# Side-chain swaps in a minibinder against an effector-binding domain protein

The target is an effector-binding domain-containing protein from Pseudomonadota.

Target sequence: MQNKVVDKQPVLFRSQRLTIPEIGLYAEKHCADIQDEATRRGLEIEGPWTFVSYSLPDNPSDAFQLDFCLPIVLADAVDDSVPSIKVLPAFPCASYSYQGPLAGIFPQGYAPLLHDIGQAKLALTGESREVYLQWDGPDSSENRIEIQFGCKA

Starting binder sequence: MNFSFSNRASLERSLKNLEKSYEELSEYLEEIESGDFEDSGIDKKVVKRLRSWLQGFEDAIERIKELLEQ

A model of the two together, with the target as the first chain:
């Protein structure tokens, strides 16, 4: 576990209310739509896919909001009124970088991170993020996904 | 849970990924439960949360299989 502050970041995004098992299906749709929009608008991509949850539920049937975010370079000429562009705020968090196939992320990523958070008695905000630092498909052992839980000051 | 917007290929990919996630998480939880719970090294609240997520994967797998059999 590493405590850090992630800097603010302009993103091109889509929001979706969904359940945890639905994330993959909606990700296929929204990531394709976001990439098409970035190309159409001539936006420069500057970082990895970032999936932002504002309240991960304990109950698997509970829907929550997930933002599918693509980091972009925000030039001075880009209009702030574009509804699919926003700036993610600075994010104090507890983080863990998981390496392995997607299927292992819960037992080998979330489990140790949540355990360490509990041992350190950190107060969480409810916001969490997954940052896809390396993605070679769901089965790749080379995937690197950073899990981040927002911490109160 | 609503999968009606997805085509068959997307449902099949999601099913495969969910089944793999279910297997990995289930094997992990079985290993923890077979060991000494006092020395397991994992918080009981975390185990409860992972169990809840495992149930969600099982429910989604069953629903996708039903949709694919229509």
């Amino acid at each position: 576990m590493q405590n850090k502050v992630v800097d603010k970041q302009p993103v091109l995004f889509r929001s979706q209310r969904l359940t945890i098992p639905e994330i993959g299906l909606y990700a296929e749709k929204h990531c394709a739509d976001i990439q098409d929009e970035a190309t159409r608008r001539g936006l420069e991509i500057e970082g990895p896919w970032t999936f932002v949850s504002y309240s991960l539920p304990d109950n698997p049937s509970d829907a929550f909001q997930l933002d599918f975010c693509l980091p972009i370079v925000l030039a001075d000429a880009v209009d702030d009124s574009v509804p699919s562009i926003k700036v993610l705020p600075a994010f104090p968090c507890a983080s863990y970088s998981y390496q392995g196939p997607l299927a292992g992320i819960f037992p080998q990523g979330y489990a140790p991170l949540l355990h360490d958070i509990g041992q350190a008695k950190l107060a969480l905000t409810g916001e969490s993020r997954e940052v896809y630092l390396q993605w070679d498909g769901p089965d790749s052992s080379e995937n690197r996904i950073e899990i981040q839980f927002g911490c109160k000051a | 849970m609503n999968f009606s917007f997805s085509n068959r290929a997307s449902l099949e990919r999601s099913l495969k990924n969910l089944e793999k996630s279910y297997e990995e998480l289930s094997e992990y939880l079985e290993e923890i439960e077979s060991g000494d719970f006092e020395d397991s090294g994992i918080d009981k609240k975390v185990v409860k949360r992972l169990r809840s997520w495992l149930q969600g994967f099982e429910d989604a797998i069953e629903r996708i299989k039903e949709l694919l059999e229509q």

All structures and outcomes here come from computer prediction, and real binding may differ.

## Trial 1: glycine 56 to glutamine

Swapping glycine 56 to glutamine, in the binder's second helix, was expected to help. Glycine, with no side chain, had only grazed the target's Pro21 and Pro60. Glutamine lay against Pro21 and reached Asp62 with a hydrogen bond, a natural pairing of amide and acid.

The binder's neighboring Phe57 also gained contact with the target's Ile20 and Pro21, though some contacts with Ala111 and His115 fell away. This design became the parent.

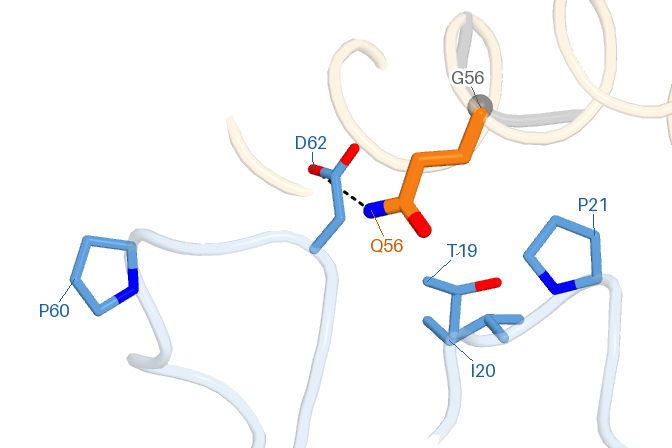
Glycine 56 to glutamine near the target's Pro21, Pro60 and Asp62, with the old side chain in gray, the new one in orange and target residues in blue. Dashes in these pictures mark polar contacts in a single prediction; the text goes by what most predictions agree on, which may be fewer bonds.

## Trial 2: tryptophan 53 to valine

Changing tryptophan 53 to valine, also in the second helix, was expected to hurt badly. The tryptophan had rested against the target's Ile20, Phe106 and Tyr110, and without it the binder could not be placed reliably. Valine is hydrophobic too, but probably far too short to span that patch. The parent was kept.

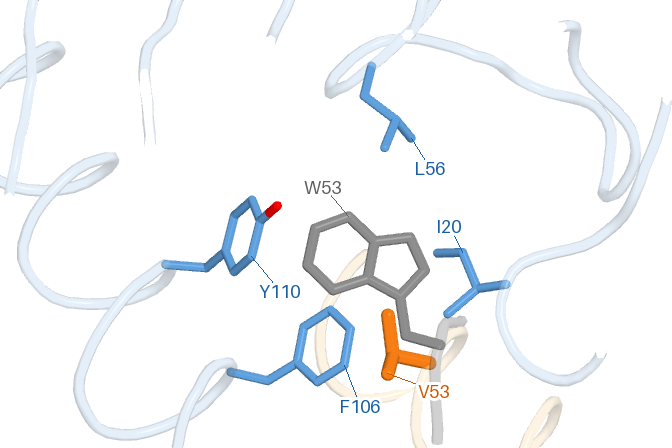
Tryptophan 53 to valine, laid onto the parent's pose beside the target's Ile20, Phe106 and Tyr110.

## Trial 3: tyrosine 28 to phenylalanine, glycine 41 to tyrosine

Together, these swaps were expected to do serious harm. In the first helix, Tyr28 had covered the target's Pro107 and Ala111, while Gly41, in the connecting loop, had made a backbone hydrogen bond to the target's His115.

The variant had no dependable placement. Phenylalanine keeps the ring, whereas tyrosine adds bulk and restricts a flexible loop, so position 41 is a plausible but unproven cause. Neither swap was kept.

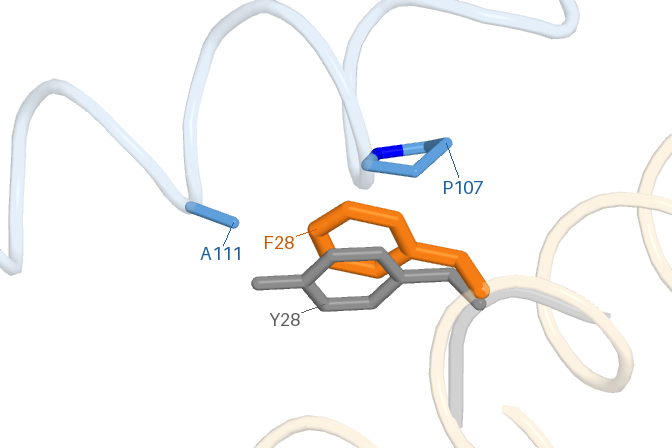
Tyrosine 28 to phenylalanine, overlaid on the parent's pose with the target's Pro107 and Ala111.

## Trial 4: methionine 1 to threonine, serine 10 to tyrosine, arginine 49 to phenylalanine

This combination was expected to hurt severely. The binder's terminal Met1 had touched the target's Glu22, and Ser10, in the first helix, had skimmed Leu25 and Glu28. Arg49, in the second helix, had hydrogen-bonded to the backbone of the target's Pro57 and formed a salt bridge with Asp58.

Phenylalanine can make neither bond, which may partly explain why the predicted complex became uncertain. The parent stayed.

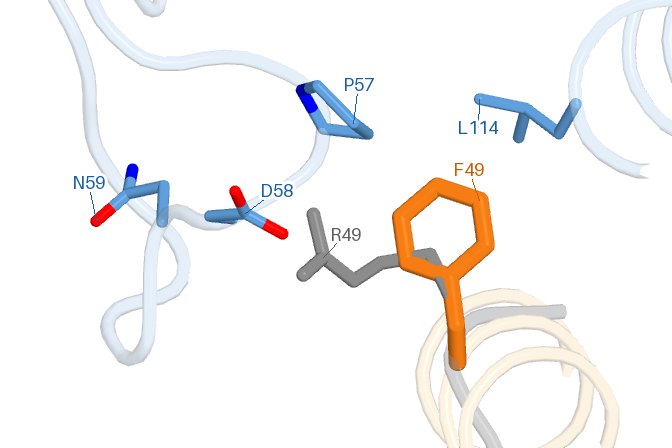
Arginine 49 to phenylalanine, laid onto the parent's pose near the target's Pro57 and Asp58.

## Trial 5: serine 21 to isoleucine, valine 46 to tryptophan, tryptophan 53 to tyrosine

The swaps were expected to hurt greatly and were dropped. Ser21, in the first helix, had brushed the target's Ala103, and Val46, in the second, had leaned on Leu114.

No trustworthy complex emerged. Tyrosine may cover the target's Ile20, Phe106 and Tyr110 less well than the broader Trp53, but the added bulk at positions 21 and 46 could equally have crowded the interface.

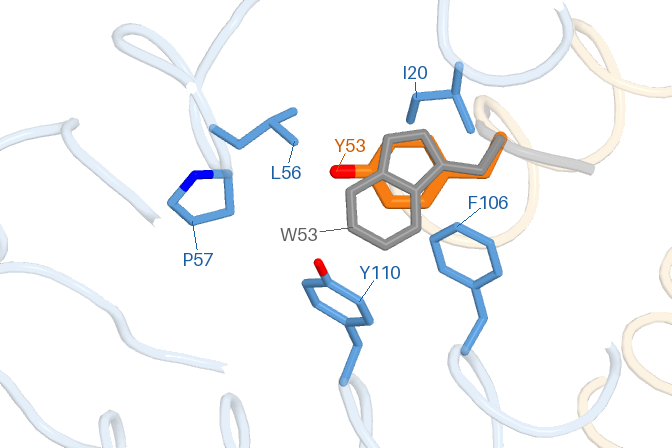
Tryptophan 53 to tyrosine, placed on the parent's pose among the target's Ile20, Phe106 and Tyr110.

## Trial 6: arginine 13 to leucine, lysine 16 to arginine, leucine 50 to phenylalanine

Heavy damage was expected from this set. From the first helix, Arg13 and Lys16 had formed salt bridges with the target's Glu28 and Asp139. Leu50, in the second helix, had lightly met the target's Phe106 and Ala111.

The binder's position became doubtful. Arginine preserves the charge at 16, so the lost charge at 13 or the larger ring at 50 seems the likelier cause. The parent was unchanged.

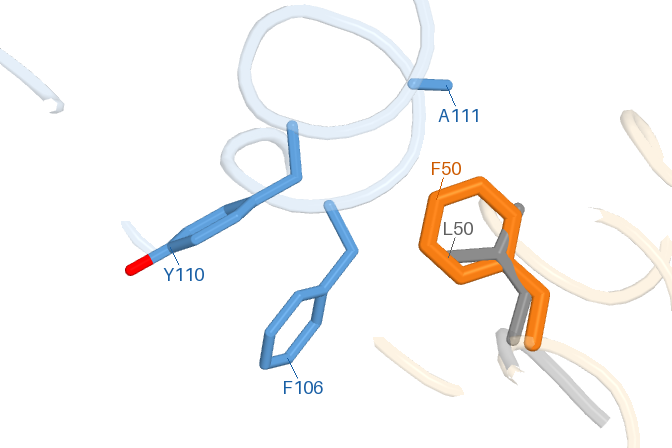
Leucine 50 to phenylalanine beside the target's Phe106, Tyr110 and Ala111.

## Trial 7: asparagine 2 to leucine, phenylalanine 5 to leucine, glutamine 56 to tyrosine

These changes were expected to hurt considerably. In the binder's N-terminal tail, Asn2 had made a backbone hydrogen bond to the target's Glu22, and Phe5 had lain across Leu25 and Tyr26.

The prediction offered no convincing arrangement. A rigid tyrosine might not reproduce the bond from Gln56 to the target's Asp62, though the tail swaps could share the blame. None was carried forward.

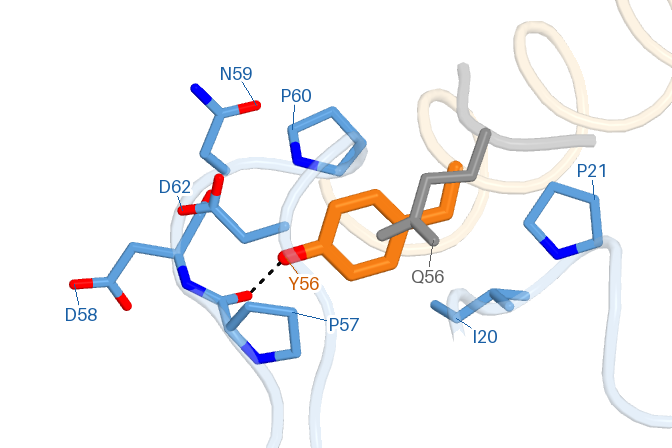
Glutamine 56 to tyrosine near the target's Pro21, Pro60 and Asp62.

## Trial 8: phenylalanine 5 to isoleucine, arginine 13 to phenylalanine, leucine 25 to valine

The trio was expected to hurt sharply, so the parent stood. It removed the tail's ring from the target's Leu25 and Tyr26, and took away the charge facing Glu28. It also shortened the binder's own Leu25, a first-helix residue that had only just reached the target's Phe106 and Pro107. With no reliable complex to inspect, these losses could not be separated.

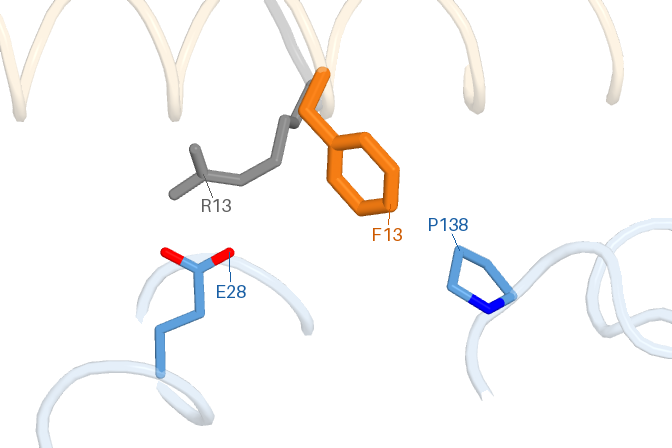
Arginine 13 to phenylalanine, laid onto the parent's pose with the target's Glu28 and Pro138.

## Trial 9: serine 10 to leucine, glycine 41 to serine, phenylalanine 57 to methionine

These swaps were expected to hurt a great deal and were discarded. The binder's Ser10 had made little contact and Gly41 had bonded to the target's His115, while Phe57, in the second helix, had nestled against the target's Ile20, Pro21 and Phe106.

The variant found no clear position. Flexible methionine may fill that hydrophobic site less well than a flat ring, or the loop may depend on glycine.

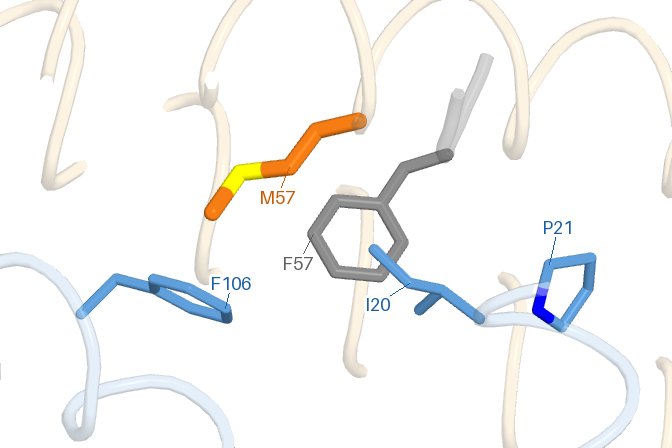
Phenylalanine 57 to methionine next to the target's Ile20, Pro21 and Phe106.

## Trial 10: leucine 18 to asparagine, leucine 25 to methionine

This pair of first-helix swaps was expected to help. Asn18 kept leucine's contact with the target's Pro21 and added a hydrogen bond to its backbone. Met25 settled against the target's Phe106, which leucine had only grazed, perhaps because its unbranched chain reaches farther.

The binder's Asp43 and Val46 also regained contact with the target's His115 and Ala111, respectively. Either swap could have driven the gain, and both entered the new parent.

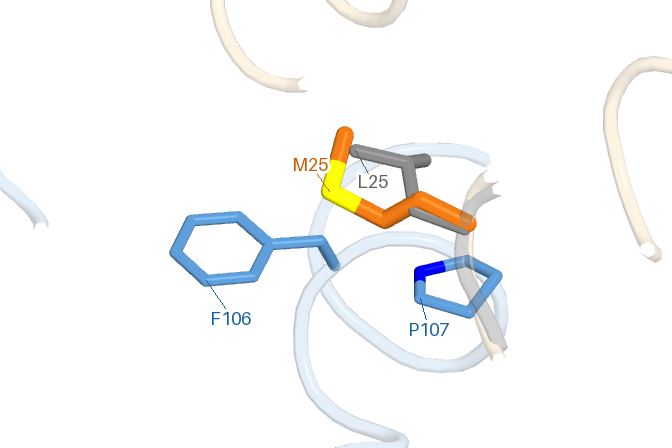
Binder leucine 25 to methionine beside the target's Phe106 and Pro107.

## Trial 11: serine 14 to aspartate, isoleucine 42 to proline

The expected effect of these swaps was to hurt. Asp14, in the first helix, still touched the target's Leu25, but Pro42, in the connecting loop, lost most of isoleucine's contact with His115. The binder's Phe3 and Asn18 also let go of the target's Pro21.

Proline may have distorted the loop, and aspartate may be unwelcome on a face with several acids. The parent was retained.

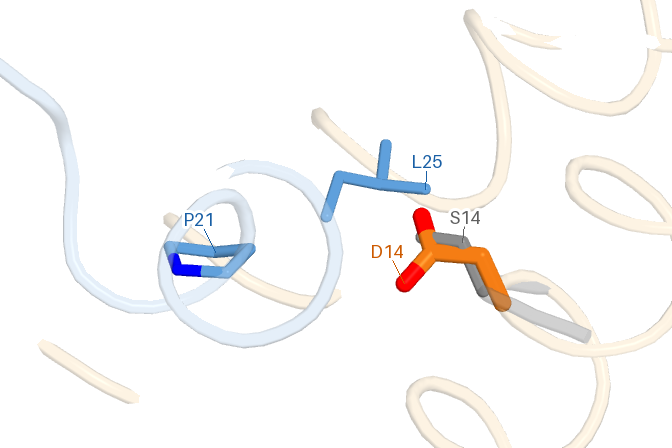
Serine 14 to aspartate near the target's Pro21 and Leu25.

## Trial 12: phenylalanine 3 to leucine, lysine 20 to arginine

These swaps were expected to make little difference. In the tail, Leu3 kept contact with the target's Leu25 but gave up Pro21 and Glu22, while the backbone of Asn2 gained a bond to Tyr26. In the first helix, Arg20 preserved the salt bridge to the target's Asp139, suggesting that either positive side chain can serve. The parent remained.

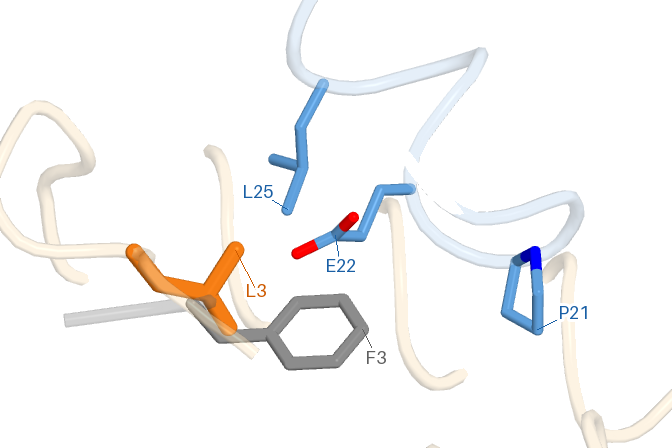
Phenylalanine 3 to leucine with the target's Pro21, Glu22 and Leu25.

## Trial 13: arginine 13 to leucine, arginine 49 to proline

Replacing both arginines was expected to hurt badly. Leu13 lost the salt bridge to the target's Glu28 and found no lasting substitute. Arg49 had only skimmed the target's Leu56 and Leu114 in this parent, and proline touched Pro57 instead.

The binder shifted, shedding contacts at its tail and connecting loop. Both the missing charge and proline's tendency to disrupt helices could be responsible. Neither swap was kept.

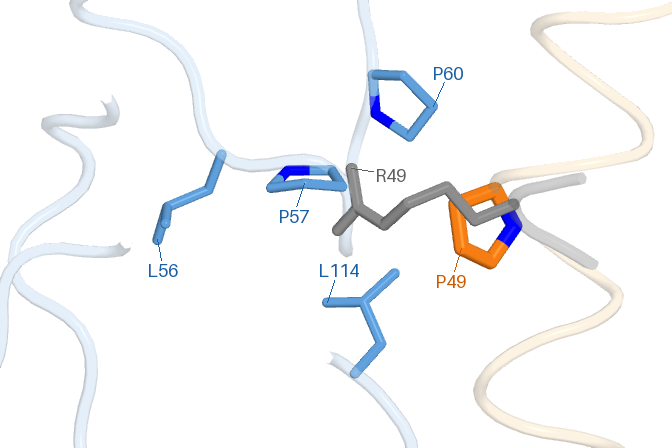
Arginine 49 to proline near the target's Leu56, Pro57 and Leu114.

## Trial 14: arginine 49 to tyrosine, alanine 60 to methionine

These second-helix swaps were expected to do substantial harm. Tyr49 looked well placed, meeting the target's Leu56, Leu114, Leu124 and Phe149 and hydrogen-bonding to the backbone of Gly126. But the binder had moved: Met60 lost alanine's contact with the target's Pro21, and the tail lost contacts with Pro21, Glu22 and Leu25.

One residue's rich contacts apparently could not make up for the displaced interface, and the parent stayed.

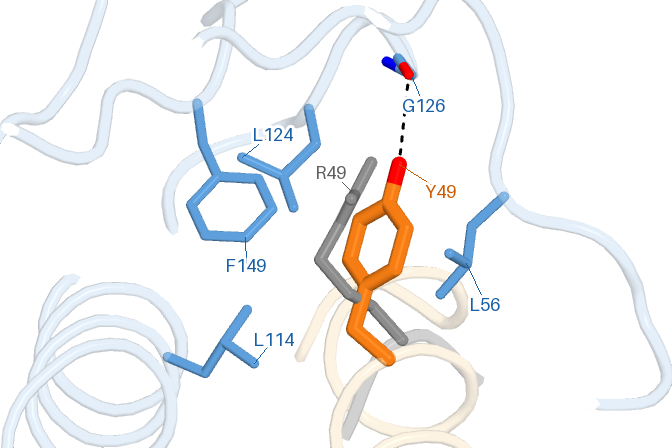
Arginine 49 to tyrosine, with the old binder laid onto the new pose, near the target's Leu56, Leu114, Leu124, Gly126 and Phe149.

## Trial 15: methionine 1 to serine, asparagine 2 to glycine, serine 10 to glutamine

Together, these swaps were expected to help. Ser1, like methionine, made only faint contact. Gly2 kept the backbone hydrogen bond to the target's Glu22 and added one to Tyr26, possibly because glycine lets the tail bend more freely. The longer Gln10 rested on the target's Leu25.

The binder's Phe5 and Ser14 lost contacts, while Gly41 and Arg49 renewed their bonds to the target's His115 and Pro57. No swap could be credited alone, and this design became the parent.

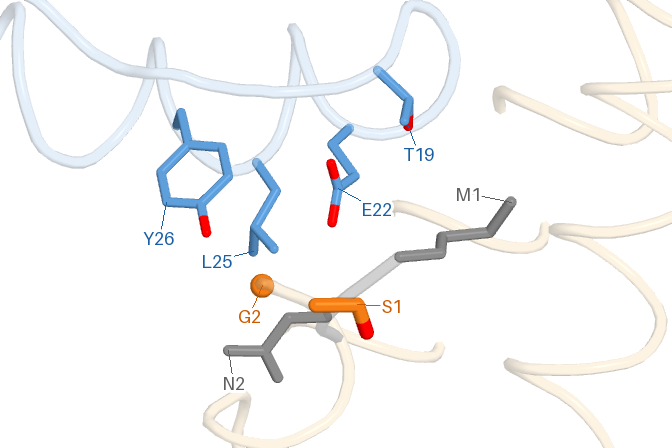
Asparagine 2 to glycine and methionine 1 to serine near the target's Thr19, Glu22 and Tyr26.

## Trial 16: serine 14 to histidine, tyrosine 28 to tryptophan

The pair was expected to neither help nor hurt appreciably. His14 reached the target's Gly24 and Leu25 and hydrogen-bonded to Glu28, while Trp28 covered Pro107 and Ala111 as tyrosine had. Losses elsewhere, including the bond from the binder's Gly41 to the target's His115, may have offset the gains. The parent was kept.

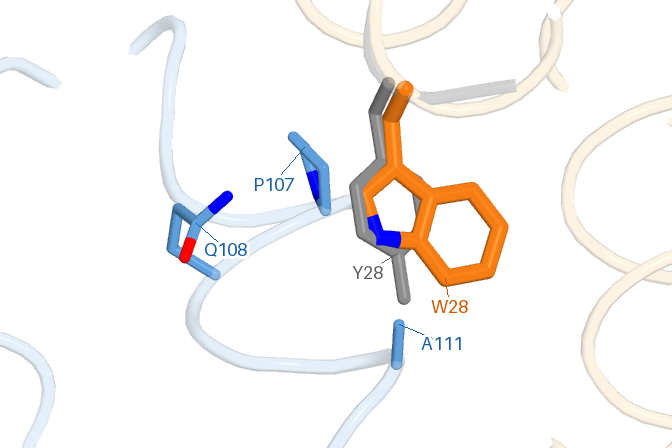
Tyrosine 28 to tryptophan beside the target's Pro107 and Ala111.

## Trial 17: serine 14 to histidine, serine 21 to threonine, serine 52 to alanine

Little net change was expected from these swaps. His14 made the same contacts as in the previous trial, Thr21 met the target's Phe106, and Ala52, in the second helix, touched the target's Asn59 and Pro60. Meanwhile the binder's Gly2, Phe3 and Gln10 each lost a contact, perhaps canceling the benefit. The swaps were not adopted.

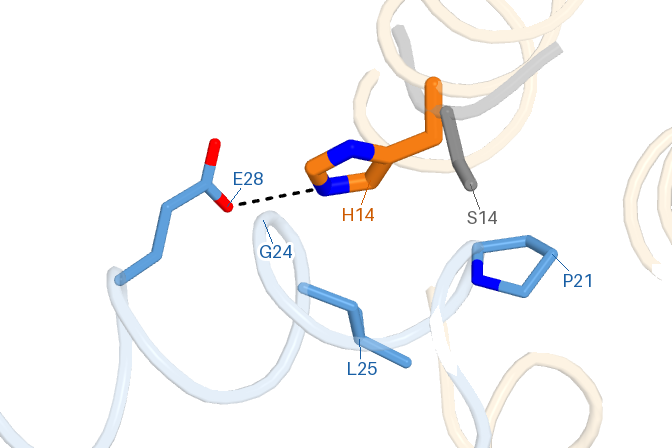
Serine 14 to histidine near the target's Gly24, Leu25 and Glu28.

## The resulting design

The best design came from trial 15 and carried Ser1, Gly2, Gln10, Asn18, Met25 and Gln56. It had a confidently predicted interface and was expected to be far better than the start.

Final binder sequence: SGFSFSNRAQLERSLKNNEKSYEEMSEYLEEIESGDFEDSGIDKKVVKRLRSWLQQFEDAIERIKELLEQ

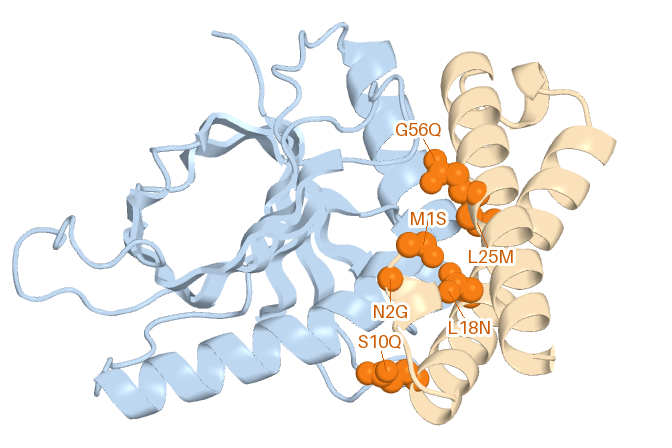
The final complex, with the target in pale blue, the binder in pale orange and side chains that differ from the start as orange spheres.

## What this target wants from a binder

The predictions favor a hydrophobic center, with the binder's Trp53, Phe57 and Met25 gathered around the target's Phe106 and an aromatic ring at 28 over Pro107 and Ala111. Around it, they favor amides at 18 and 56 to bond with the target's Pro21 backbone and Asp62. The best design also kept positive side chains at 13, 16, 20 and 49 facing the target's Glu28, Asp139 and Asp58, with glycines at 2 and 41 making backbone bonds.

The clearest single-swap lessons are to prefer glutamine over glycine at 56 and to avoid shrinking Trp53 to valine. Replacing Arg13, Gly41 or Arg49, or introducing proline, always went with poorer predictions, though only ever alongside other swaps. New contacts deserve caution when they come at the cost of existing ones or shift the whole binder.